# Fitting a nanobody to an LprI-domain protein

A surface that mixes oily and charged side chains poses an awkward problem: a binder has to cover the hydrophobic parts without cutting the polar ones off from water and leaving them unpaired. The largely helical site considered here had that mixture. It belonged to a bacterial lysozyme inhibitor LprI N-terminal domain-containing protein, and the binder was a 121-residue nanobody.

Target sequence: MNSFKNLLTPAQERRLLALQSWHRAFENRALRMSCPDTYHEELLRQADEMDRRGIVDWEEWRDLRVEADQAYLRAVAGEDYHTVEPRKTMCETSILSADSNII

Starting nanobody: EVQLVESGGGLVQPGGSLTLSCAASGSISSILIMAWYRQAPGKKRELVAGISPRGFTNYMDSVKGRFTISRDNAKNSVYLQMNSLRAEDTAVYYCWAWGIPSVTRGVIEYWGQGTLVTVSS

Modelled complex:
């Protein structure tokens, strides 16, 4: 991949990096299982940022948010019955670090 | 799903020429980079040449001036014109494509099945 970096325009590179970041977050199974609210918020934040920067169009932005919603619902409602949700307060530390005392 | 189909390989004498072709089929509107790789027996697969959607190219040093990569964006096809072929160019040549088929699938790379090029007297 790095050998092809000079073949992309700045706009293509921005889109590539943003989508790779979103997918890295989407595939973060540890965060999804332990901190599903934080996981979901981060995916939505990244999708909205891509929309604000013009990296994605309206339909693509919608598809990213729908996919984040579906992954969230699978994490909290159906796919992890053995997963207990006692850690929502504890999860604030990984992303909301210094400011996570608000609740 | 994107599929890559190579053609144009064969047996050629040293100094000869071949044109390799690769056509991408399926949902292909978001392919960004297309390239040719090659693998000789007992060696690692190596990048031969790549081409961007706007036609920017990159070549390995040993093929510069002899090989030319080109692209037909309307057909999502890539071509490798190979001139002044040498025994060292003998390899299986693979078509490669890289892109973002949809935002929810992310970055995907695709490989062809390969086409054999043999340069021998």
């Amino acid at each position: 991949m790095n050998s092809f970096k000079n073949l992309l325009t700045p706009a293509q590179e921005r889109r590539l990096l943003a989508l790779q970041s979103w997918h890295r977050a989407f595939e973060n199974r540890a965060l999804r299982m332990s901190c599903p609210d934080t996981y979901h918020e981060e995916l939505l934040r990244q999708a909205d940022e891509m929309d604000r920067r013009g990296i994605v169009d309206w339909e693509e932005w919608r598809d990213l948010r729908v996919e984040a919603d579906q992954a969230y619902l699978r994490a909290v409602a159906g796919e992890d019955y053995h997963t207990v949700e006692p850690r929502k307060t504890m999860c604030e530390t990984s992303i909301l670090s210094a400011d996570s005392n608000i609740i | 799903e994107v599929q890559l189909v190579e053609s144009g390989g064969g047996l050629v004498q040293p100094g000869g020429s071949l044109t390799l072709s690769c056509a991408a089929s399926g949902s292909i509107s978001s392919i960004l980079i297309m390239a040719w790789y090659r693998q000789a027996p007992g060696k690692k697969r190596e990048l031969v040449a790549g081409i961007s959607p706007r036609g920017f190219t990159n070549y390995m040093d040993s093929v510069k001036g002899r090989f030319t990569i080109s692209r037909d964006n309307a057909k999502n096809s890539v071509y490798l014109q190979m001139n002044s072929l040498r025994a060292e160019d003998t390899a299986v040549y693979y078509c490669w494509a890289w892109g973002i088929p949809s935002v929810t699938r992310g970055v995907i790379e695709y490989w062809g099945q390969g086409t054999l090029v043999t340069v021998s007297s």

All structures and binding effects described here were computed, not measured. Each candidate was made from the best design up to that point, the current lead, and ranked against it. Residues are numbered sequentially along each chain, with no antibody numbering scheme.

## Across the three binding loops

The first candidate carried I33R, exchanging a hydrophobic side chain for a positive one in the nanobody's CDR1 loop. The starting design could not be placed reliably on the target, so the isoleucine's contacts were unknown. The variant was predicted to bind less tightly than the start. Its placement was also uncertain, leaving no structural explanation.

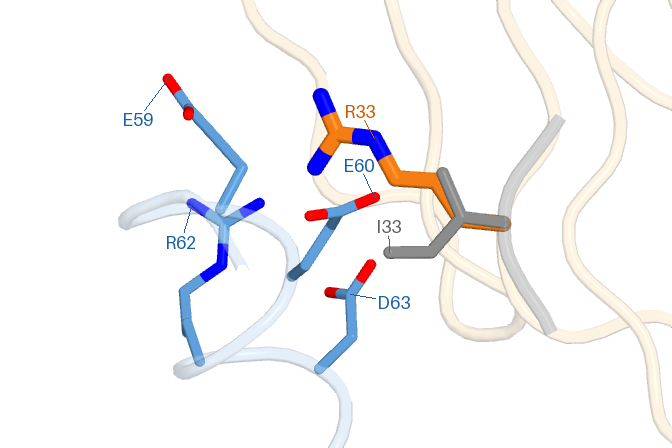
I33R near target E59, E60, R62 and D63, with the old binder laid onto the new pose, the old side chain gray, the new one orange and target residues blue. These views use one predicted model apiece and draw its polar contacts as dashes; a bond that most other predictions lack is treated as absent in the text.

T57K put a lysine in CDR2, replacing a threonine whose partners were likewise unknown. Here the mutation kept predicted binding about steady. No dependable binding geometry emerged, and the threonine stayed.

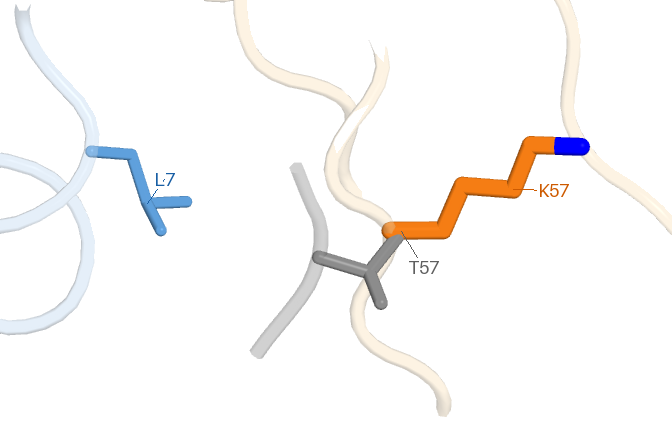
T57K, with target L7.

V103W swapped a small CDR3 valine, also without assignable contacts, for tryptophan. With this mutation applied, binding was expected to go down. The large ring may have been hard to accommodate, but the complex was too uncertain to show it.

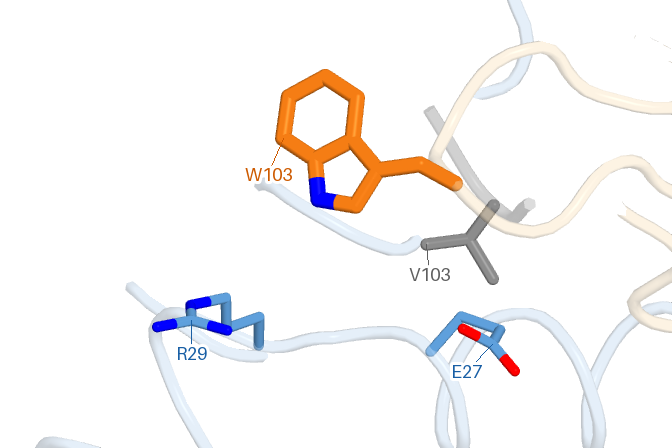
V103W near target E27 and R29, with the old binder laid onto the new pose.

The next candidate combined P53S in CDR2 with E109D in CDR3, at positions whose contacts were still undefined. When the pair was introduced, the modelled complex was tighter, and it became the current lead. The nanobody now had a credible position on the target, though neither new residue made a consistent contact. Removing proline's backbone constraint or shortening the acidic side chain may have helped a loop settle, but the two effects could not be separated.

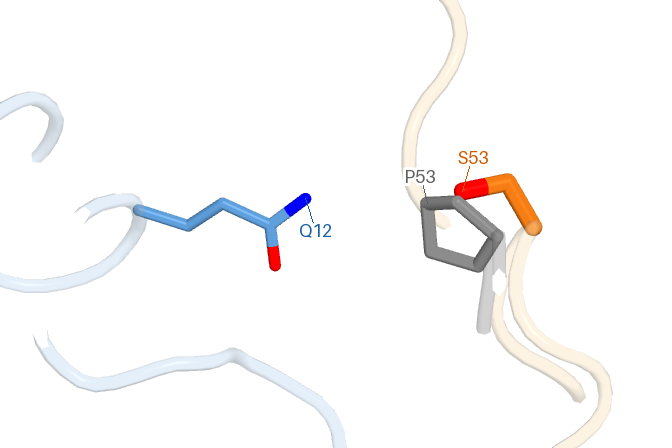
P53S, with target Q12.

I108V trimmed one carbon from a CDR3 residue that had no lasting contact with the target. Versus the current lead, it was predicted to bind better, and it was carried forward. The valine made no regular contact either, so any benefit was presumably indirect.

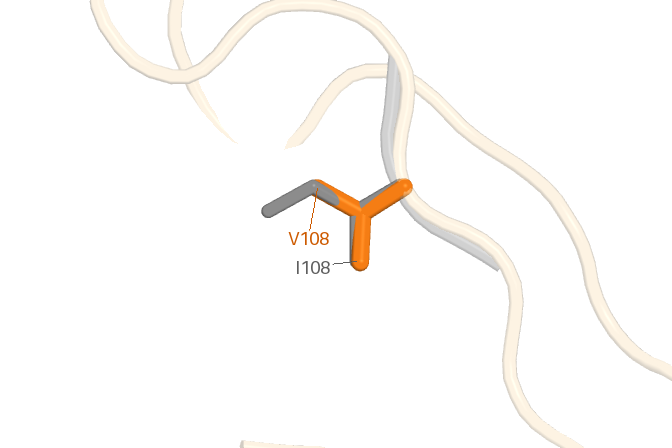
I108V, with no target residue near enough to draw.

## The middle of CDR3 and the neighboring loops

T104Y placed an aromatic ring in CDR3, where threonine had rested against target D63, L64 and E67. This variant was predicted to bind far less tightly than the current lead. It no longer had a well-defined position on the target, suggesting that tyrosine was a poor fit against this acidic stretch of helix.

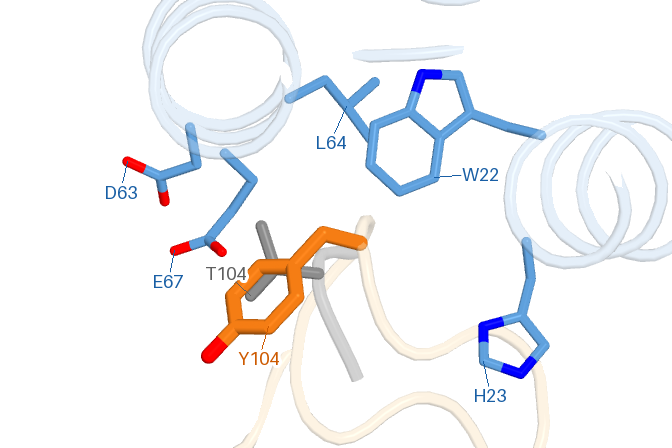
T104Y, with target W22, H23, D63, L64 and E67.

G106S added a side chain to a CDR3 glycine whose backbone hydrogen-bonded to target H23. Here the mutation sharply lowered computed binding, and the arrangement of the complex became uncertain. Glycine fits tight spaces and allows backbone angles that other residues resist, and either property could have mattered beside the histidine.

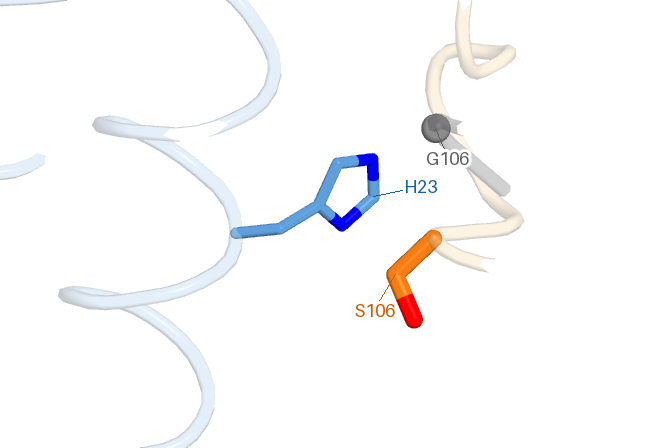
G106S, with target H23.

In CDR1, S29F replaced a serine that had no steady partner on the target. With phenylalanine there, binding was expected to stay roughly flat. The ring found no partner either, which probably explained why the added hydrophobic surface earned nothing. The mutation was not kept.

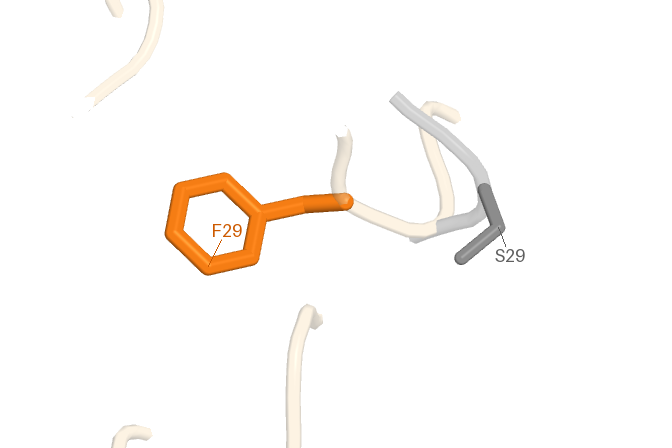
S29F, with the old binder laid onto the new pose and no target residue near enough to draw.

T104N returned to the threonine lying against target D63, L64 and E67, this time with a polar residue of more similar size. When it was introduced, the predicted complex was much weaker and could not be positioned reliably. Since both tyrosine and asparagine fared badly, the position seemed to need threonine's compact, branched shape, and polarity alone was not enough.

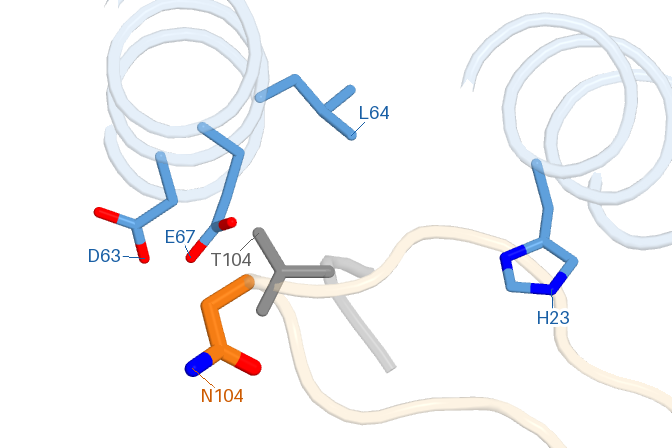
T104N, with target H23, D63, L64 and E67.

## Against the target's N-terminal segment

S52V changed a CDR2 serine that packed against target L7. Versus the current lead, it was predicted to bind far worse, and no trustworthy pose remained. Valine might seem a natural partner for leucine, but its branch may have crowded the spot, or the serine hydroxyl may have supported the loop.

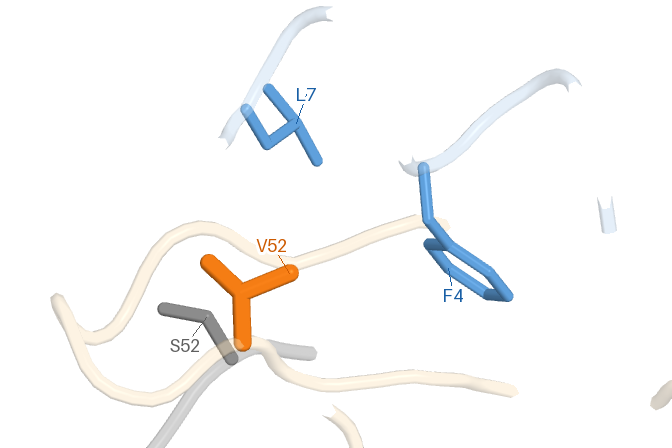
S52V, with target F4 and L7.

At the base of CDR3, W96V removed a large ring that touched target F4. The variant was predicted to bind more tightly and became the current lead. V96 itself made no steady contact, but binder W98 now packed against target F4 and gave up target L16, while binder V107 gained target Q20. Removing bulk apparently let the neighboring residues seat themselves better.

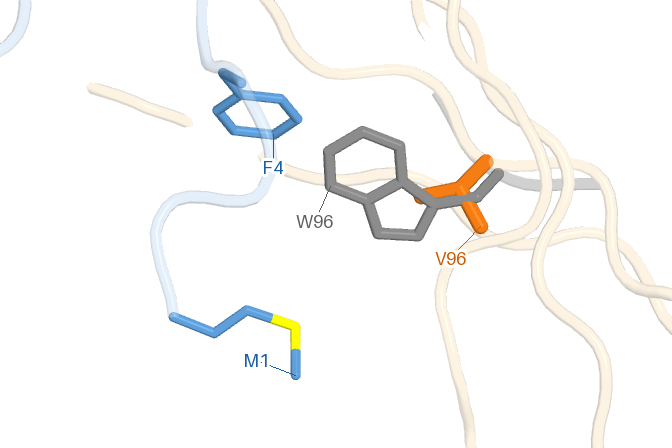
W96V, with target M1 and F4.

## Backbone hydrogen bonds and the packing around them

One candidate paired N58Y in CDR2 with T104Y. Binder N58 had hydrogen-bonded to the backbone of target S3 and K5 and touched L7. In the current lead, binder T104 bonded through its backbone to target H23 and lay against D63 and E67. Here the two mutations greatly lowered predicted binding, leaving no clear pose. T104Y had been damaging alone and might have accounted for the whole loss, so the effect of N58Y remained unknown.

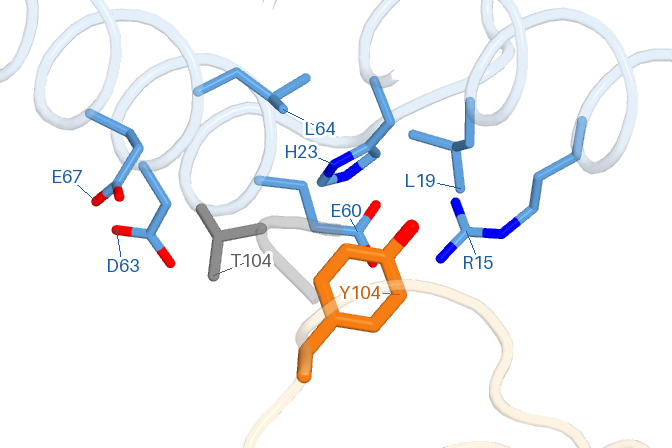
T104Y laid onto the earlier design's pose, with target R15, L19, H23, E60, D63, L64 and E67.

G106N and V107Y enlarged adjacent CDR3 residues. The glycine had made its backbone hydrogen bond to target H23, and the valine had packed against target L16 and Q20. With both applied, binding was expected to fall steeply. The nanobody's placement became unreliable, perhaps through crowding against the helix, though this candidate could not show which mutation was responsible.

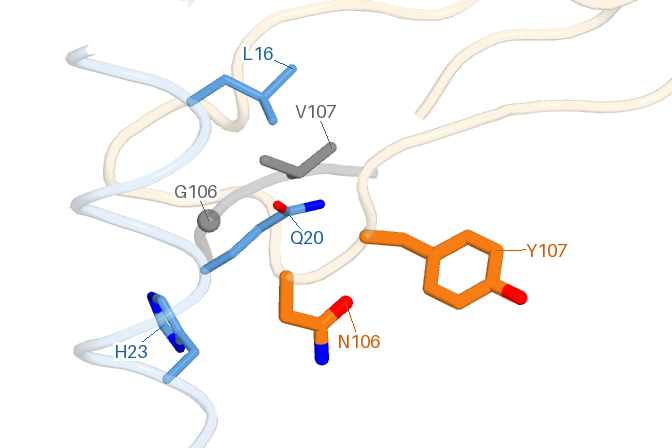
G106N and V107Y laid onto the earlier design's pose, with target L16, Q20 and H23.

V103L lengthened a valine that nestled among target L19, E60 and L64 while its backbone hydrogen-bonded to H23. When leucine was introduced, the modelled complex was far weaker and lacked a settled geometry. Together with the earlier tryptophan result, this suggested a space suited to valine, with little room for even a slightly longer hydrophobic chain.

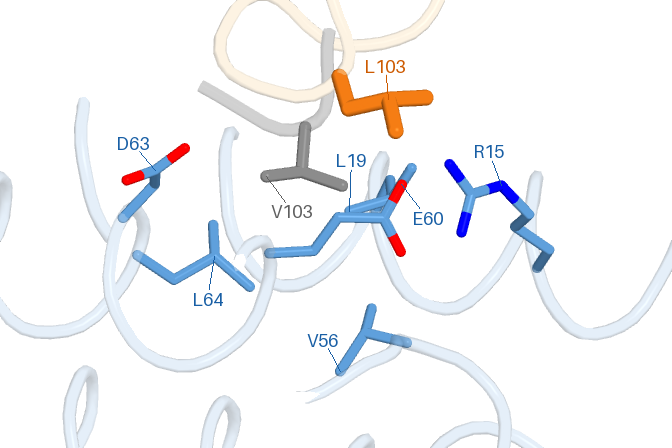
V103L laid onto the earlier design's pose, with target R15, L19, V56, E60, D63 and L64.

G106N then appeared alone, again replacing the glycine bonded to target H23. Versus the current lead, it was computed to bind far worse, with no dependable pose. The mutation was therefore enough to cause a large loss without V107Y. As serine had done the same, the loop probably needed the absence of a side chain here.

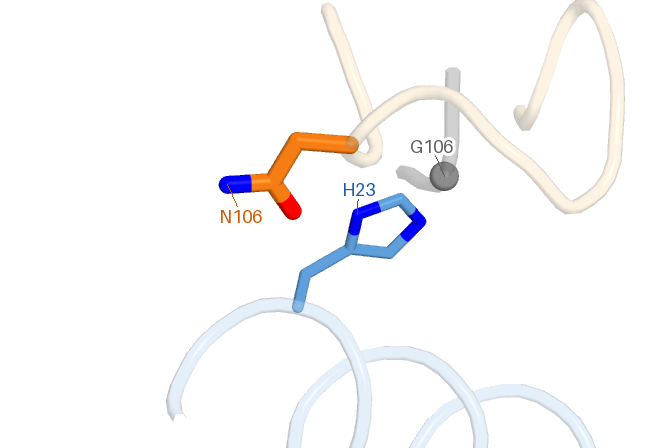
G106N, with target H23.

R105H altered a CDR3 arginine that only grazed target H23. The variant was predicted to bind much less tightly than the current lead. The new histidine also just brushed H23, but binder T104 lost its backbone hydrogen bond to that residue, while binder W98 regained target L16. Direct contacts at position 105 did not explain the drop, which may have reflected a shift in the loop.

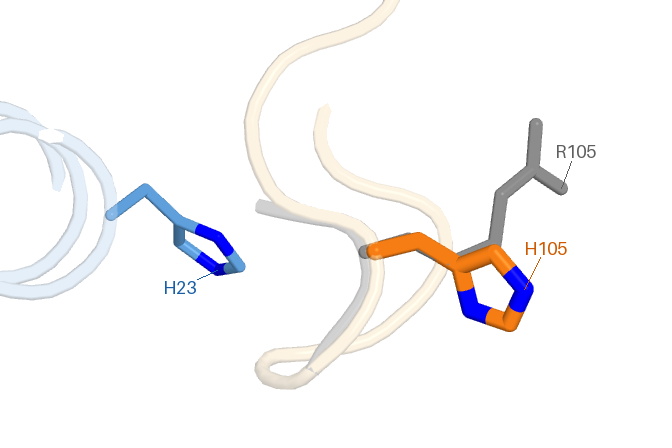
R105H, with target H23.

## CDR3 beside target F4

W98F and R105N came together, changing the tryptophan that lay against target F4 and the arginine that skimmed target H23. Here the pair lowered predicted binding. Both replacements kept the same partners, so the contacts offered no explanation, and neither mutation could be blamed individually.

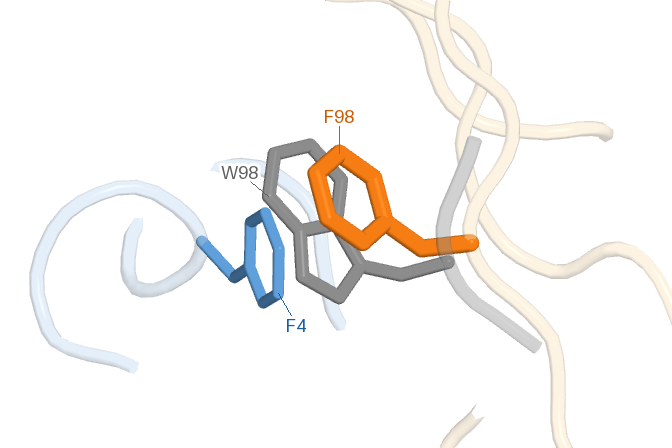
W98F, with target F4.

W98L replaced the same tryptophan on target F4 with a smaller, aliphatic side chain. With this mutation applied, binding was expected to go up, and the candidate became the current lead. Leucine kept the F4 contact, binder L32 gained target L8, and framework Y37 reached F4. In exchange, binder S52 lost a hydrogen bond to the backbone of target L7, and binder F56 lost its packing on L7. The smaller residue probably let other side chains close around the target's hydrophobic segment. Phenylalanine was also smaller than tryptophan, but R105N had obscured its individual effect.

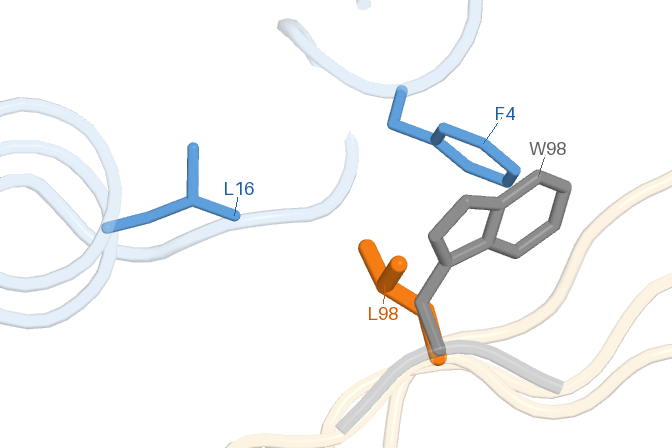
W98L, with target F4 and L16.

## The whole interface

The best design overall carried P53S, W96V, W98L, I108V and E109D. It was predicted to bind far better than the start, with a confidently modelled interface.

Final nanobody: EVQLVESGGGLVQPGGSLTLSCAASGSISSILIMAWYRQAPGKKRELVAGISSRGFTNYMDSVKGRFTISRDNAKNSVYLQMNSLRAEDTAVYYCVALGIPSVTRGVVDYWGQGTLVTVSS

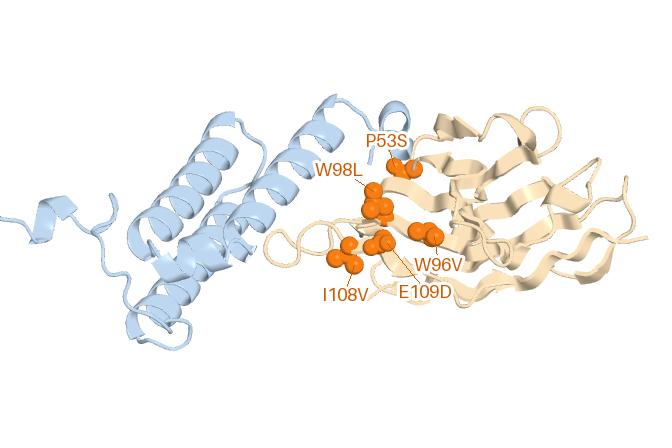
The whole final complex, with the target pale blue, the binder pale orange and side chains that differ from the start as orange spheres.

The predictions favored a close, mostly hydrophobic cover for target F4, L7 and L8, supplied by binder L32, I33, Y37 and L98. Valine at binder position 96 and leucine at 98 both ranked above tryptophan, and isoleucine at 33 ranked above arginine. Around that core, the binder's small S52 touched target L7, N58 hydrogen-bonded to the backbone of target S3, and L47 and R54 packed against target S3 and T9, respectively.

Along the target's other helices, the predictions favored compact CDR3 side chains. Binder I100 lay against target R15 and L19, V103 among L19, E60 and L64, T104 against D63 and E67, and V107 against L16 and Q20, while the loop's backbone hydrogen-bonded to target H23. They argued for keeping valine at 103, threonine at 104, glycine at 106 and, despite its light contact, arginine at 105. Above all, they argued against added bulk at binder positions 52, 103, 104 and 106, where even modest enlargements brought large losses in computed binding.